# An antibody Fv against the sheet and tail of ThiS

The binder covered a largely hydrophobic patch of β-strands on the thiamine biosynthesis protein ThiS from Bacteroidota, together with nearby loops, the start of a short helix and the C-terminal tail.

Target sequence: MNIYINSKLQEIPENATIMEALKSSGVTAFSGIAVAVNNAIIPFSSWSSHALGQDDNLVIIRATQGG

Starting Fv: VH: EVQLVESGGGLVQPGGSLRLSCAASGFTFGDYNMHWVRQAPGKGLEWVAVVLNQLNIPNYADSVKGRFTISADTSKNTAYLQMNSLRAEDTAVYYCSRSEGHDVAAFDYWGQGTLVTVSS VL: DIQMTQSPSSLSASVGDRVTITCRASQDIDSSLAWYQQKPGKAPKLLIYSADTLQSGVPSRFSGSRSGTDFTLTISSLQPEDFATYYCQQFDYRSFTWTFGQGTKVEIK

This is the structural model for those sequences.
């Protein structure tokens, strides 16, 4: 199925989770990042259980750690 | 001079709705994230909501999720808090504040606050 | 969620005293901690961000420090204008949320 990561089209397995999509796009370090799906922040604790759907819009947000 | 001015507070019945406004001036509004922080009478501070202006992405405290909606209108330099299904525990002074777009952790400027009272 | 435990809840001090206020985080928050001052009827004012960085315009008698999950605000020589309530505040990038400590009221002795 197809999703968007930071507005770029990505092909991922059917029912892939947020965590699986991040890893398949080359994200290996999760410190200091947040994720939104369809304009809703999804907390890190849900990334391994949140299944993505066709045409979902995933935004990776780089948050600073106080500085 | 950075200024944030809240308005729209008042008395409302439980289950009612109210819309707060935060008018901003003295900075490039779109470069900052806007927040609402509330303080119940005699109590401490509670973060309520953020909108990430550059991304137009909101987030909420669990206590208000599903009832409150934060938004921003960059053309008017104004953030809003739509409050629905109000409860007595929502009674507070509501402050708007900002954080830098690249360093979201701290609130460097605050408005004066607007009082919301939820009472029968 | 990350809990912030601020201590003491209140203290009495004299002008010129050294004052310390502590916040403990329930989990590692790195240096994502800020300190605020609030006077009655006024909005909070940012004093310290990133655990130890002084906000522009804040007097140098204010300082912040970190030891593990323990964070300290120090006022080296208390002034009359420093009688206020102080709050710590953390940011959690994992949930994208902010949490305040319960506050410390600093009163004149």

All structures and changes in binding described here were predicted, and none was measured. Binder residues carry H: or L: for the heavy or light chain, while target residues have no prefix. Numbering is sequential along each chain. Each mutant was made from, and compared with, the best design up to that point, called the template.

## The sheet and its flanking loops

Introducing H:L55->Y/L:Y93->L/L:S95->T was predicted to raise binding, and this mutant became the template. In CDR-H2, H:Y55 covered V59 and I61 as the leucine had, with a broader ring that may suit these nonpolar strand residues. In CDR-L3, L:L93 lay against G32 and I33, where the tyrosine had met S31, G32 and Q65, while L:T95 stayed peripheral. H:H102 and H:V104 also gained main-chain hydrogen bonds with T64, so the benefit may have come partly from a reseating of the loops.

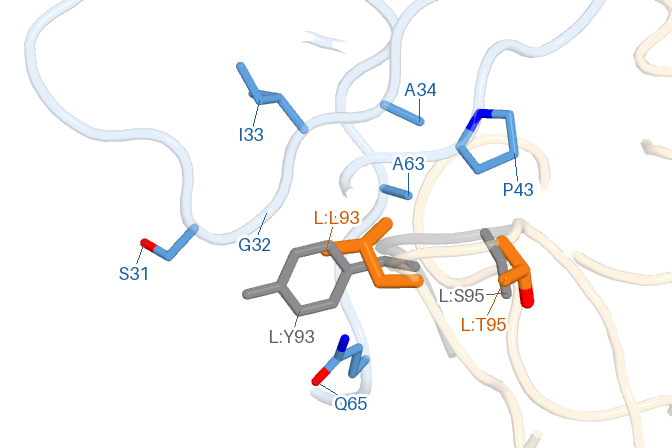
L:Y93->L/L:S95->T near G32, I33 and P43, with old side chains in gray, new ones in orange and target residues in blue. Throughout, dashed lines are the polar contacts of just the one model drawn; the discussion ignores those that don't recur across predictions.

Per the model, L:F91->M/L:L93->D/L:R94->L probably impaired recognition severely, and the template was kept. No reliable pose emerged, so the new contacts are unknown. In the template, L:F91 only grazed Q65, but L:L93 rested on G32 and I33 and L:R94 held F44. A charged aspartate beside I33 was one plausible liability.

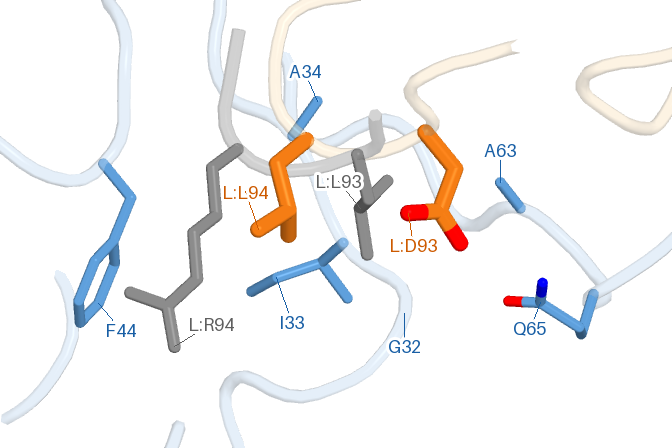
L:L93->D/L:R94->L shown with G32, I33 and F44.

Predicted affinity for H:I57->L/L:T95->A was badly compromised, and the mutant was dropped. H:I57 had spanned A36, N39, I41 and V59, whereas leucine reached I61 but let go of I41 and V59. L:95 was marginal with either residue. Leucine and isoleucine differ only in branching, which suggests that this patch is sensitive to shape as well as hydrophobicity.

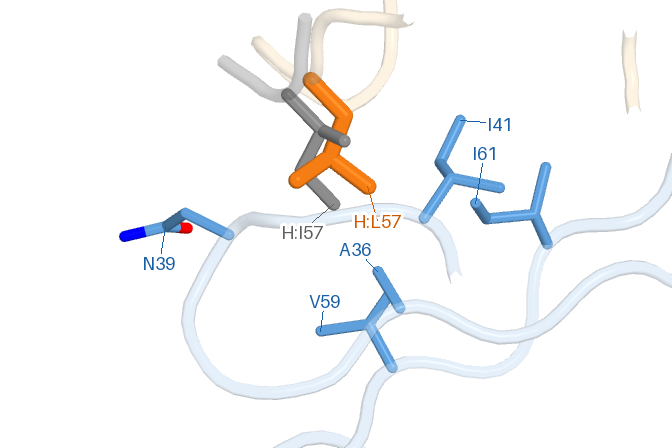
H:I57->L among A36, N39, I41, V59 and I61.

## The base of the tail and the adjoining patch

After H:H102->E/H:A106->S/L:S31->N, the complex was expected to form more readily, and the mutant became the template. In CDR-H3, H:E102 bonded to T64 through its backbone just as the histidine had. H:106 still made no lasting contact, and L:31 still only brushed Q65. The contacts did not explain the gain.

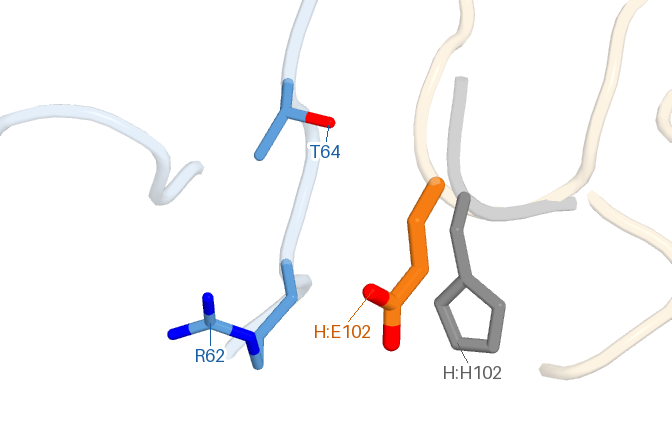
H:H102->E beside R62 and T64.

For H:Y55->L/H:E102->G/L:L93->F, predicted binding went down sharply, so the template stood. H:Y55 had by now acquired a hydrogen bond to the R62 backbone; leucine, lacking a hydroxyl, lost this along with most of the packing. H:G102 kept only part of the bonding to T64, and L:F93 shifted from I33 toward S31. Packing of L:R94 on F44 and L:F96 on I61 also disappeared, suggesting a general loosening.

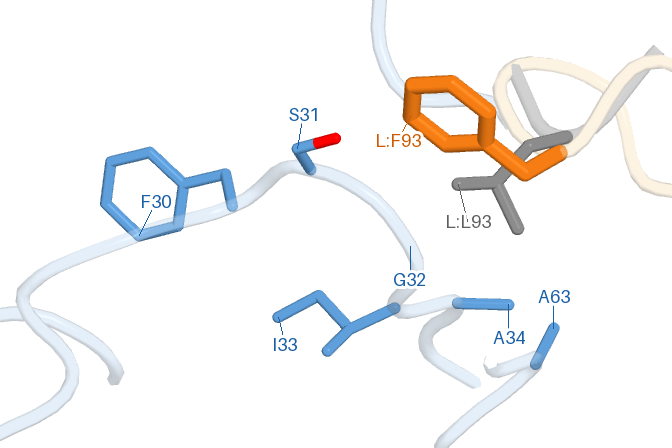
L:L93->F near S31, G32 and I33.

With H:P58->L/H:D103->T/L:L93->V in place, modelled binding was far weaker than for the template, which was retained. H:L58 made a main-chain hydrogen bond with N39, and L:V93 kept G32 and I33. H:T103 lay on T64 and G66 but gave up the aspartate's bond to the G66 backbone. Elsewhere, H:L52 left I61 and H:Y55 lost R62, losses that may have outweighed the gains at N39.

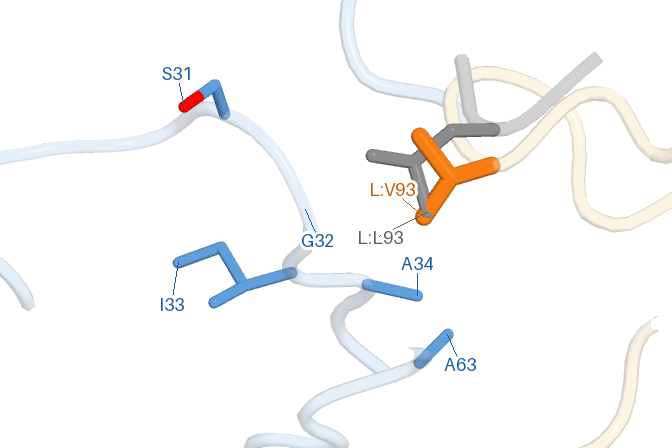
L:L93->V near G32, I33 and A34.

Introducing H:A105->P/L:L93->V/L:R94->G lowered predicted binding, and none of these was carried forward. L:G94 preserved the main-chain bond with F44 but had no side chain to lay against the ring, as arginine can do with its long stem. H:P105 drew back from Q65, H:Y55 lost its R62 bond, and L:V93 again retained the leucine's partners.

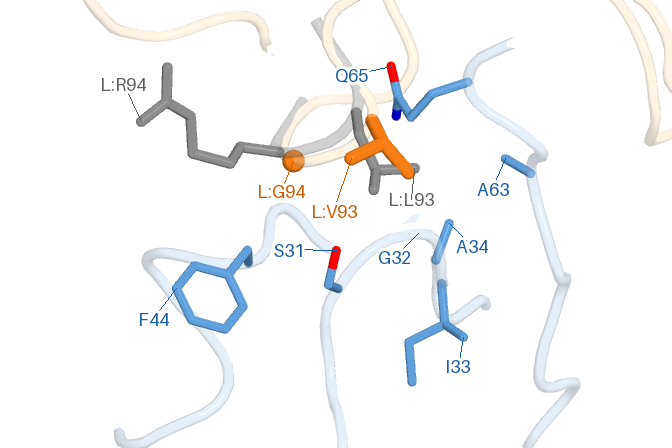
L:L93->V/L:R94->G with G32, I33 and F44.

Per the model, H:P58->K/H:V104->P probably impaired recognition, leaving the template unchanged. H:K58 gained a main-chain bond with N39. H:P104 stayed on A63 but, having no amide hydrogen, lost the valine's bond with T64. H:Y55 also lost R62 and L:F96 left A63. The cost could not be assigned to either mutation alone.

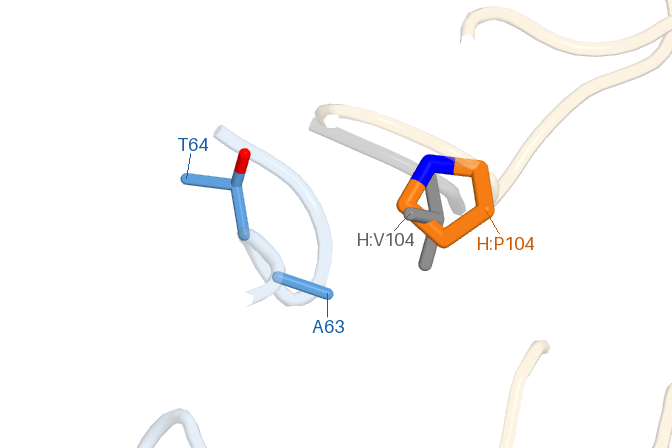
H:V104->P beside A63 and T64.

Computed affinity for H:Y55->R/H:I57->F/L:N31->S was heavily compromised, and the mutant was set aside. H:R55 kept V59 but exchanged I61 and R62 for N6 and the I60 backbone. The bulkier H:F57 traded V59 for I61, while L:31 stayed marginal. H:N59 came off I41 and L:R94 released F44, as though the new side chains had displaced the binder.

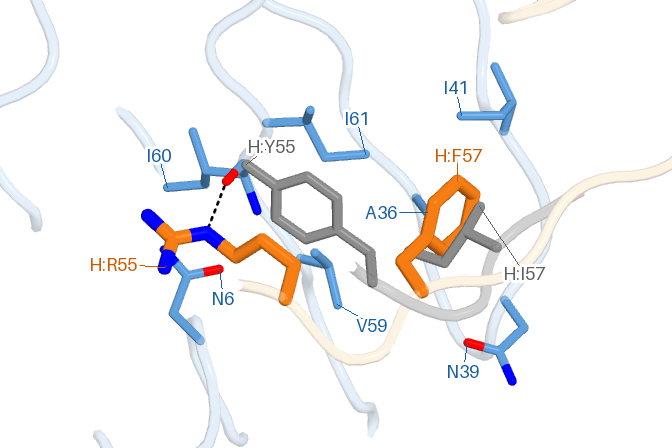
H:I57->F/H:Y55->R among N6, A36, I41, V59, I60 and I61.

## Q65 and the strand leading to the tail

Once the binder carried H:P58->T/L:D30->I/L:S32->W, its complex was predicted to form less readily, and the template was kept. In CDR-L1, L:W32 covered A63 and Q65 but lost the serine's hydrogen bond, and L:I30 merely approached Q65. New hydrogen bonds appeared to N39 (including from H:T58), Q65 and G66. They apparently did not make up for H:Y55 losing R62, H:V104 losing A63 and L:F96 losing I61.

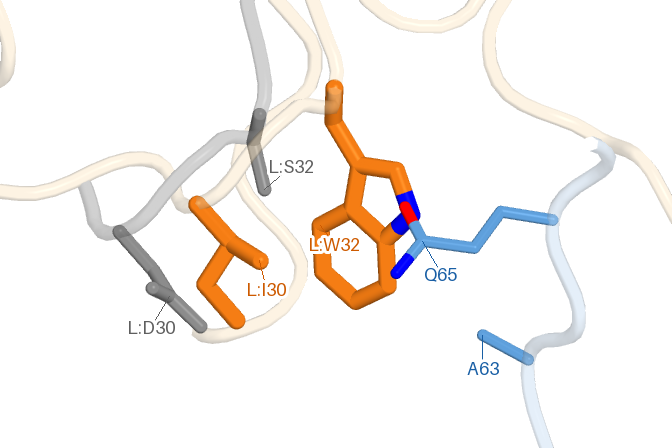
L:S32->W/L:D30->I near A63 and Q65.

For H:Y55->R/H:I57->V/H:E102->Q, modelled binding fell steeply, and the mutant was discarded. H:R55 bonded to S7 and again abandoned I61 and R62. The shorter H:V57 touched I61 but no longer reached N39 or V59. H:Q102 preserved the backbone bonds with T64, so the CDR-H2 changes were the likelier cause.

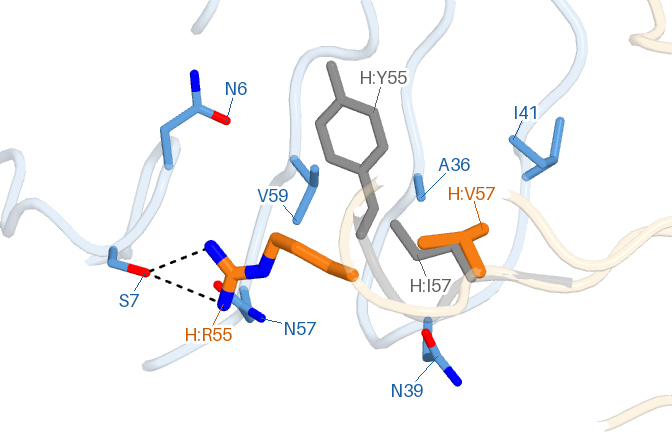
H:I57->V/H:Y55->R with S7, A36, N39, I41 and V59.

With H:A105->Q/L:D30->T/L:N31->S in place, predicted binding was about the same as for the template, which stayed in use. H:Q105 added a bond to the Q65 backbone to the alanine's packing, and L:T30 made a new bond to Q65. L:31 remained at the fringe. Exposed hydrogen bonds often just replace bonds to water, which may be why these brought no clear benefit.

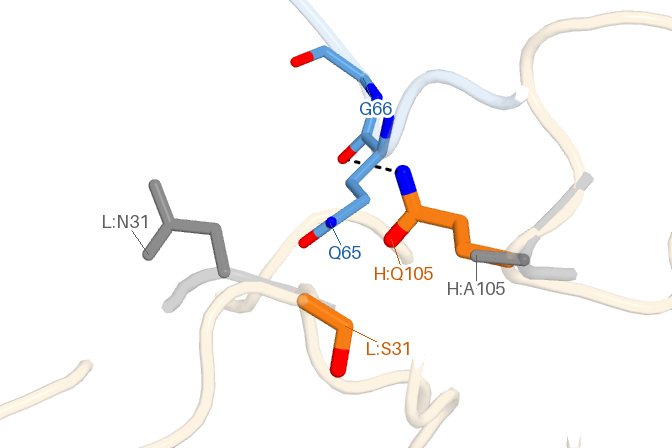
H:A105->Q/L:N31->S beside Q65 and G66.

## The tail from A63 to G67 and its surroundings

Introducing H:P58->A/H:V104->I/L:S50->G was computed to lower binding, so the template remained. H:I104 reproduced the valine's contacts with A63 and T64, H:A58 was as peripheral as the proline, and L:50 in CDR-L2 skimmed Q65 instead of G66. The visible losses were indirect: H:I57 left N39 and L:F96 left A63.

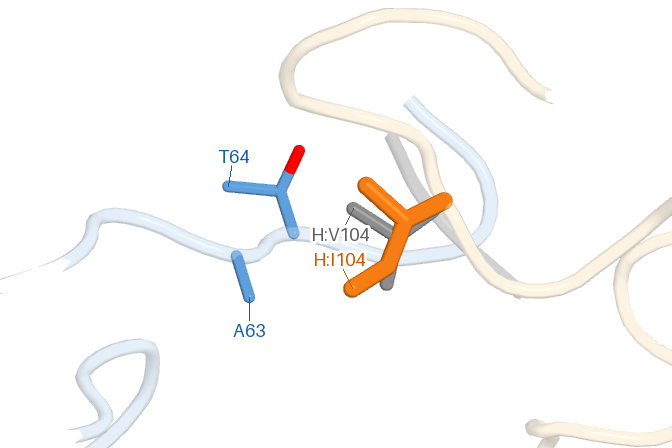
H:V104->I beside A63 and T64.

Per the model, H:V104->P/L:S50->H probably enhanced recognition, and this mutant became the template. H:P104 again kept A63 and gave up the T64 bond. L:H50 reached the terminal G67, where serine had only grazed G66. L:N31 now lay on G66 and bonded to the G67 backbone, and H:D103 settled against T64. Since the same proline had fared worse alongside H:P58->K, the firmer hold on the tail's tip was a plausible source of the gain.

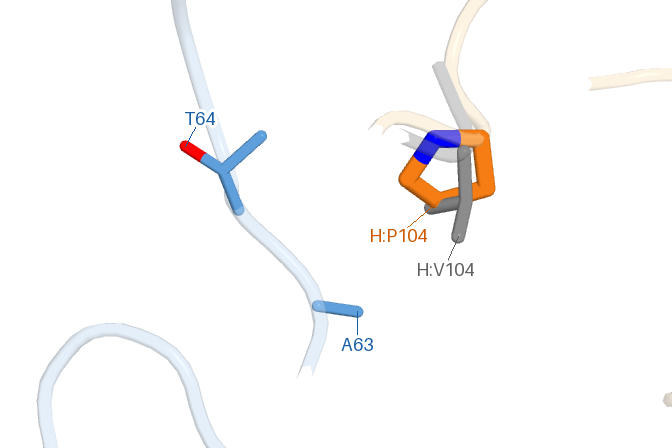
H:V104->P shown with A63 and T64.

Expected affinity for H:E102->V/H:P104->W/L:D92->H was greatly compromised, and the template was retained. H:W104 spread beyond A63 to A34, I61 and R62, while H:Y55 lost R62 and H:I57 lost its hold on I61. The indole may have crowded residues that were already well placed. H:V102 kept the main-chain bond with T64 but lost the glutamate's packing on R62, a natural partner for an acid. L:H92 made no stable contact.

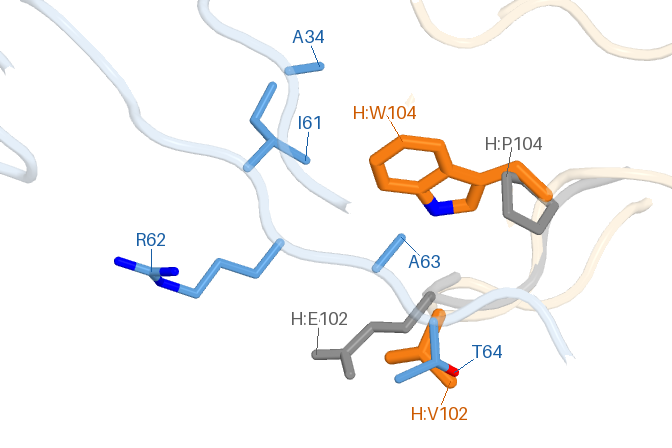
H:P104->W/H:E102->V among A34, I61, R62, A63 and T64.

After H:I57->V/L:D92->S/L:L93->T, the complex was expected to form far less readily, and the mutant was dropped. H:V57 once more fell short of N39 and V59. L:T93 added a hydrogen bond to Q65 but surrendered the leucine's packing on I33 and A63, while L:92 stayed marginal. The loss of nonpolar contact on both chains probably mattered more than the added bond.

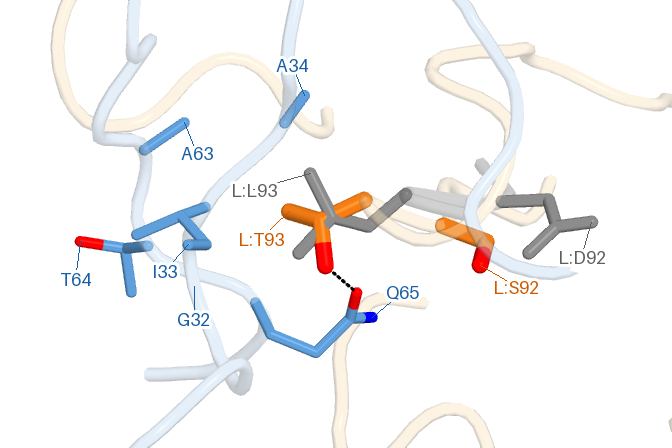
L:L93->T/L:D92->S near G32, I33, A63 and Q65.

For H:D103->E/L:D30->V/L:S32->Q, predicted binding went down, and the template stood. L:Q32 held Q65 as the serine had, but the longer H:E103 slipped from T64 and L:V30 lost its faint contact with the tail. L:N31 also let go of G66 and G67, consistent with a less secure tip.

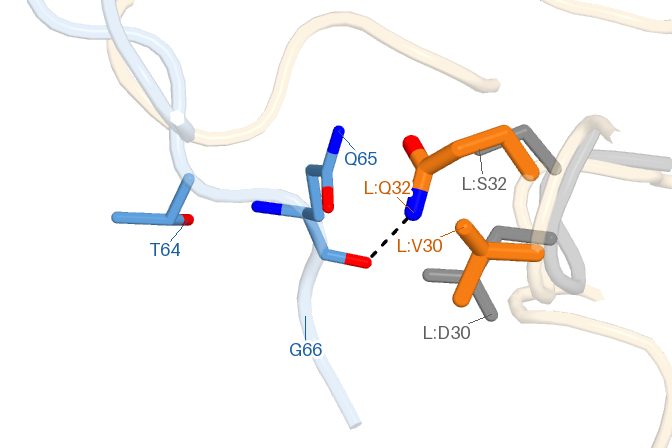
L:S32->Q/L:D30->V beside T64, Q65 and G66.

With H:L52->S/L:D30->P/L:S32->N in place, modelled binding was weaker than for the template, which was kept. The small, polar H:S52 no longer covered I61. L:P30 and L:N32 both rested on Q65, but the serine's bond to its backbone was gone, and L:N31 and L:H50 both lost G67.

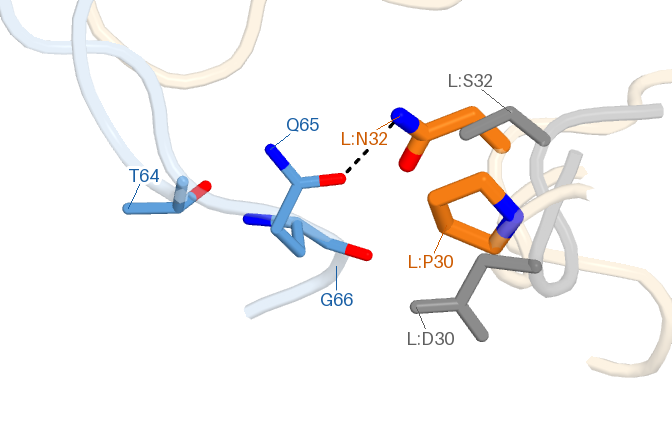
L:S32->N/L:D30->P beside T64, Q65 and G66.

## The whole interface

The best design carried H:L55->Y/H:H102->E/H:V104->P/H:A106->S and L:S31->N/L:S50->H/L:Y93->L/L:S95->T. It was predicted to bind far better than the starting Fv.

Best design: VH: EVQLVESGGGLVQPGGSLRLSCAASGFTFGDYNMHWVRQAPGKGLEWVAVVLNQYNIPNYADSVKGRFTISADTSKNTAYLQMNSLRAEDTAVYYCSRSEGEDPASFDYWGQGTLVTVSS VL: DIQMTQSPSSLSASVGDRVTITCRASQDIDNSLAWYQQKPGKAPKLLIYHADTLQSGVPSRFSGSRSGTDFTLTISSLQPEDFATYYCQQFDLRTFTWTFGQGTKVEIK

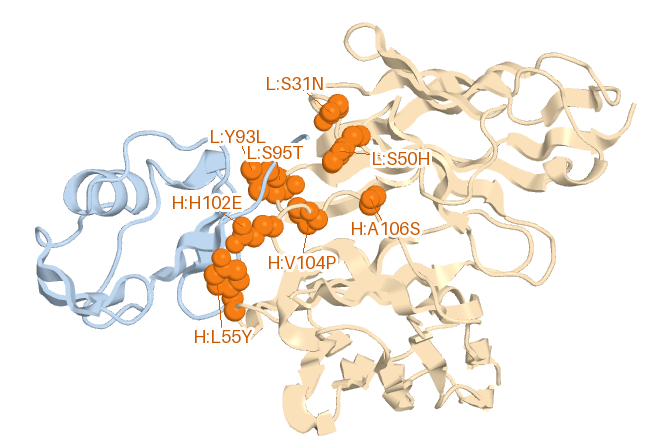
The whole final complex, with the target in pale blue, the binder in pale orange and side chains that differ from the start as orange spheres.

On the sheet, the predictions favored closely fitted hydrophobic side chains: H:I57 across A36, I41, V59 and I61, with H:L52 and L:F96 also on I61. H:Y55 supplied both a ring for packing and a hydrogen bond to the R62 backbone, and every mutant that lost this bond fared worse. At the edge, they favored leucine at L:93 against G32 and I33, and the long side chain of L:R94 against F44.

Along the tail, they favored a backbone bond from H:102 to T64, a compact nonpolar residue at H:104 over A63, and polar residues that engage the exposed end: L:S32 at Q65, with L:N31 and L:H50 at G67.

Because mutations came in groups, the warnings for single positions are inferences. The predictions argued against reshaping H:I57, putting arginine at H:55 or tryptophan at H:104, making L:93 polar or charged, and replacing H:P58. Extra hydrogen bonds at N39 or Q65 did not rescue any mutant that gave up packing on the hydrophobic patch.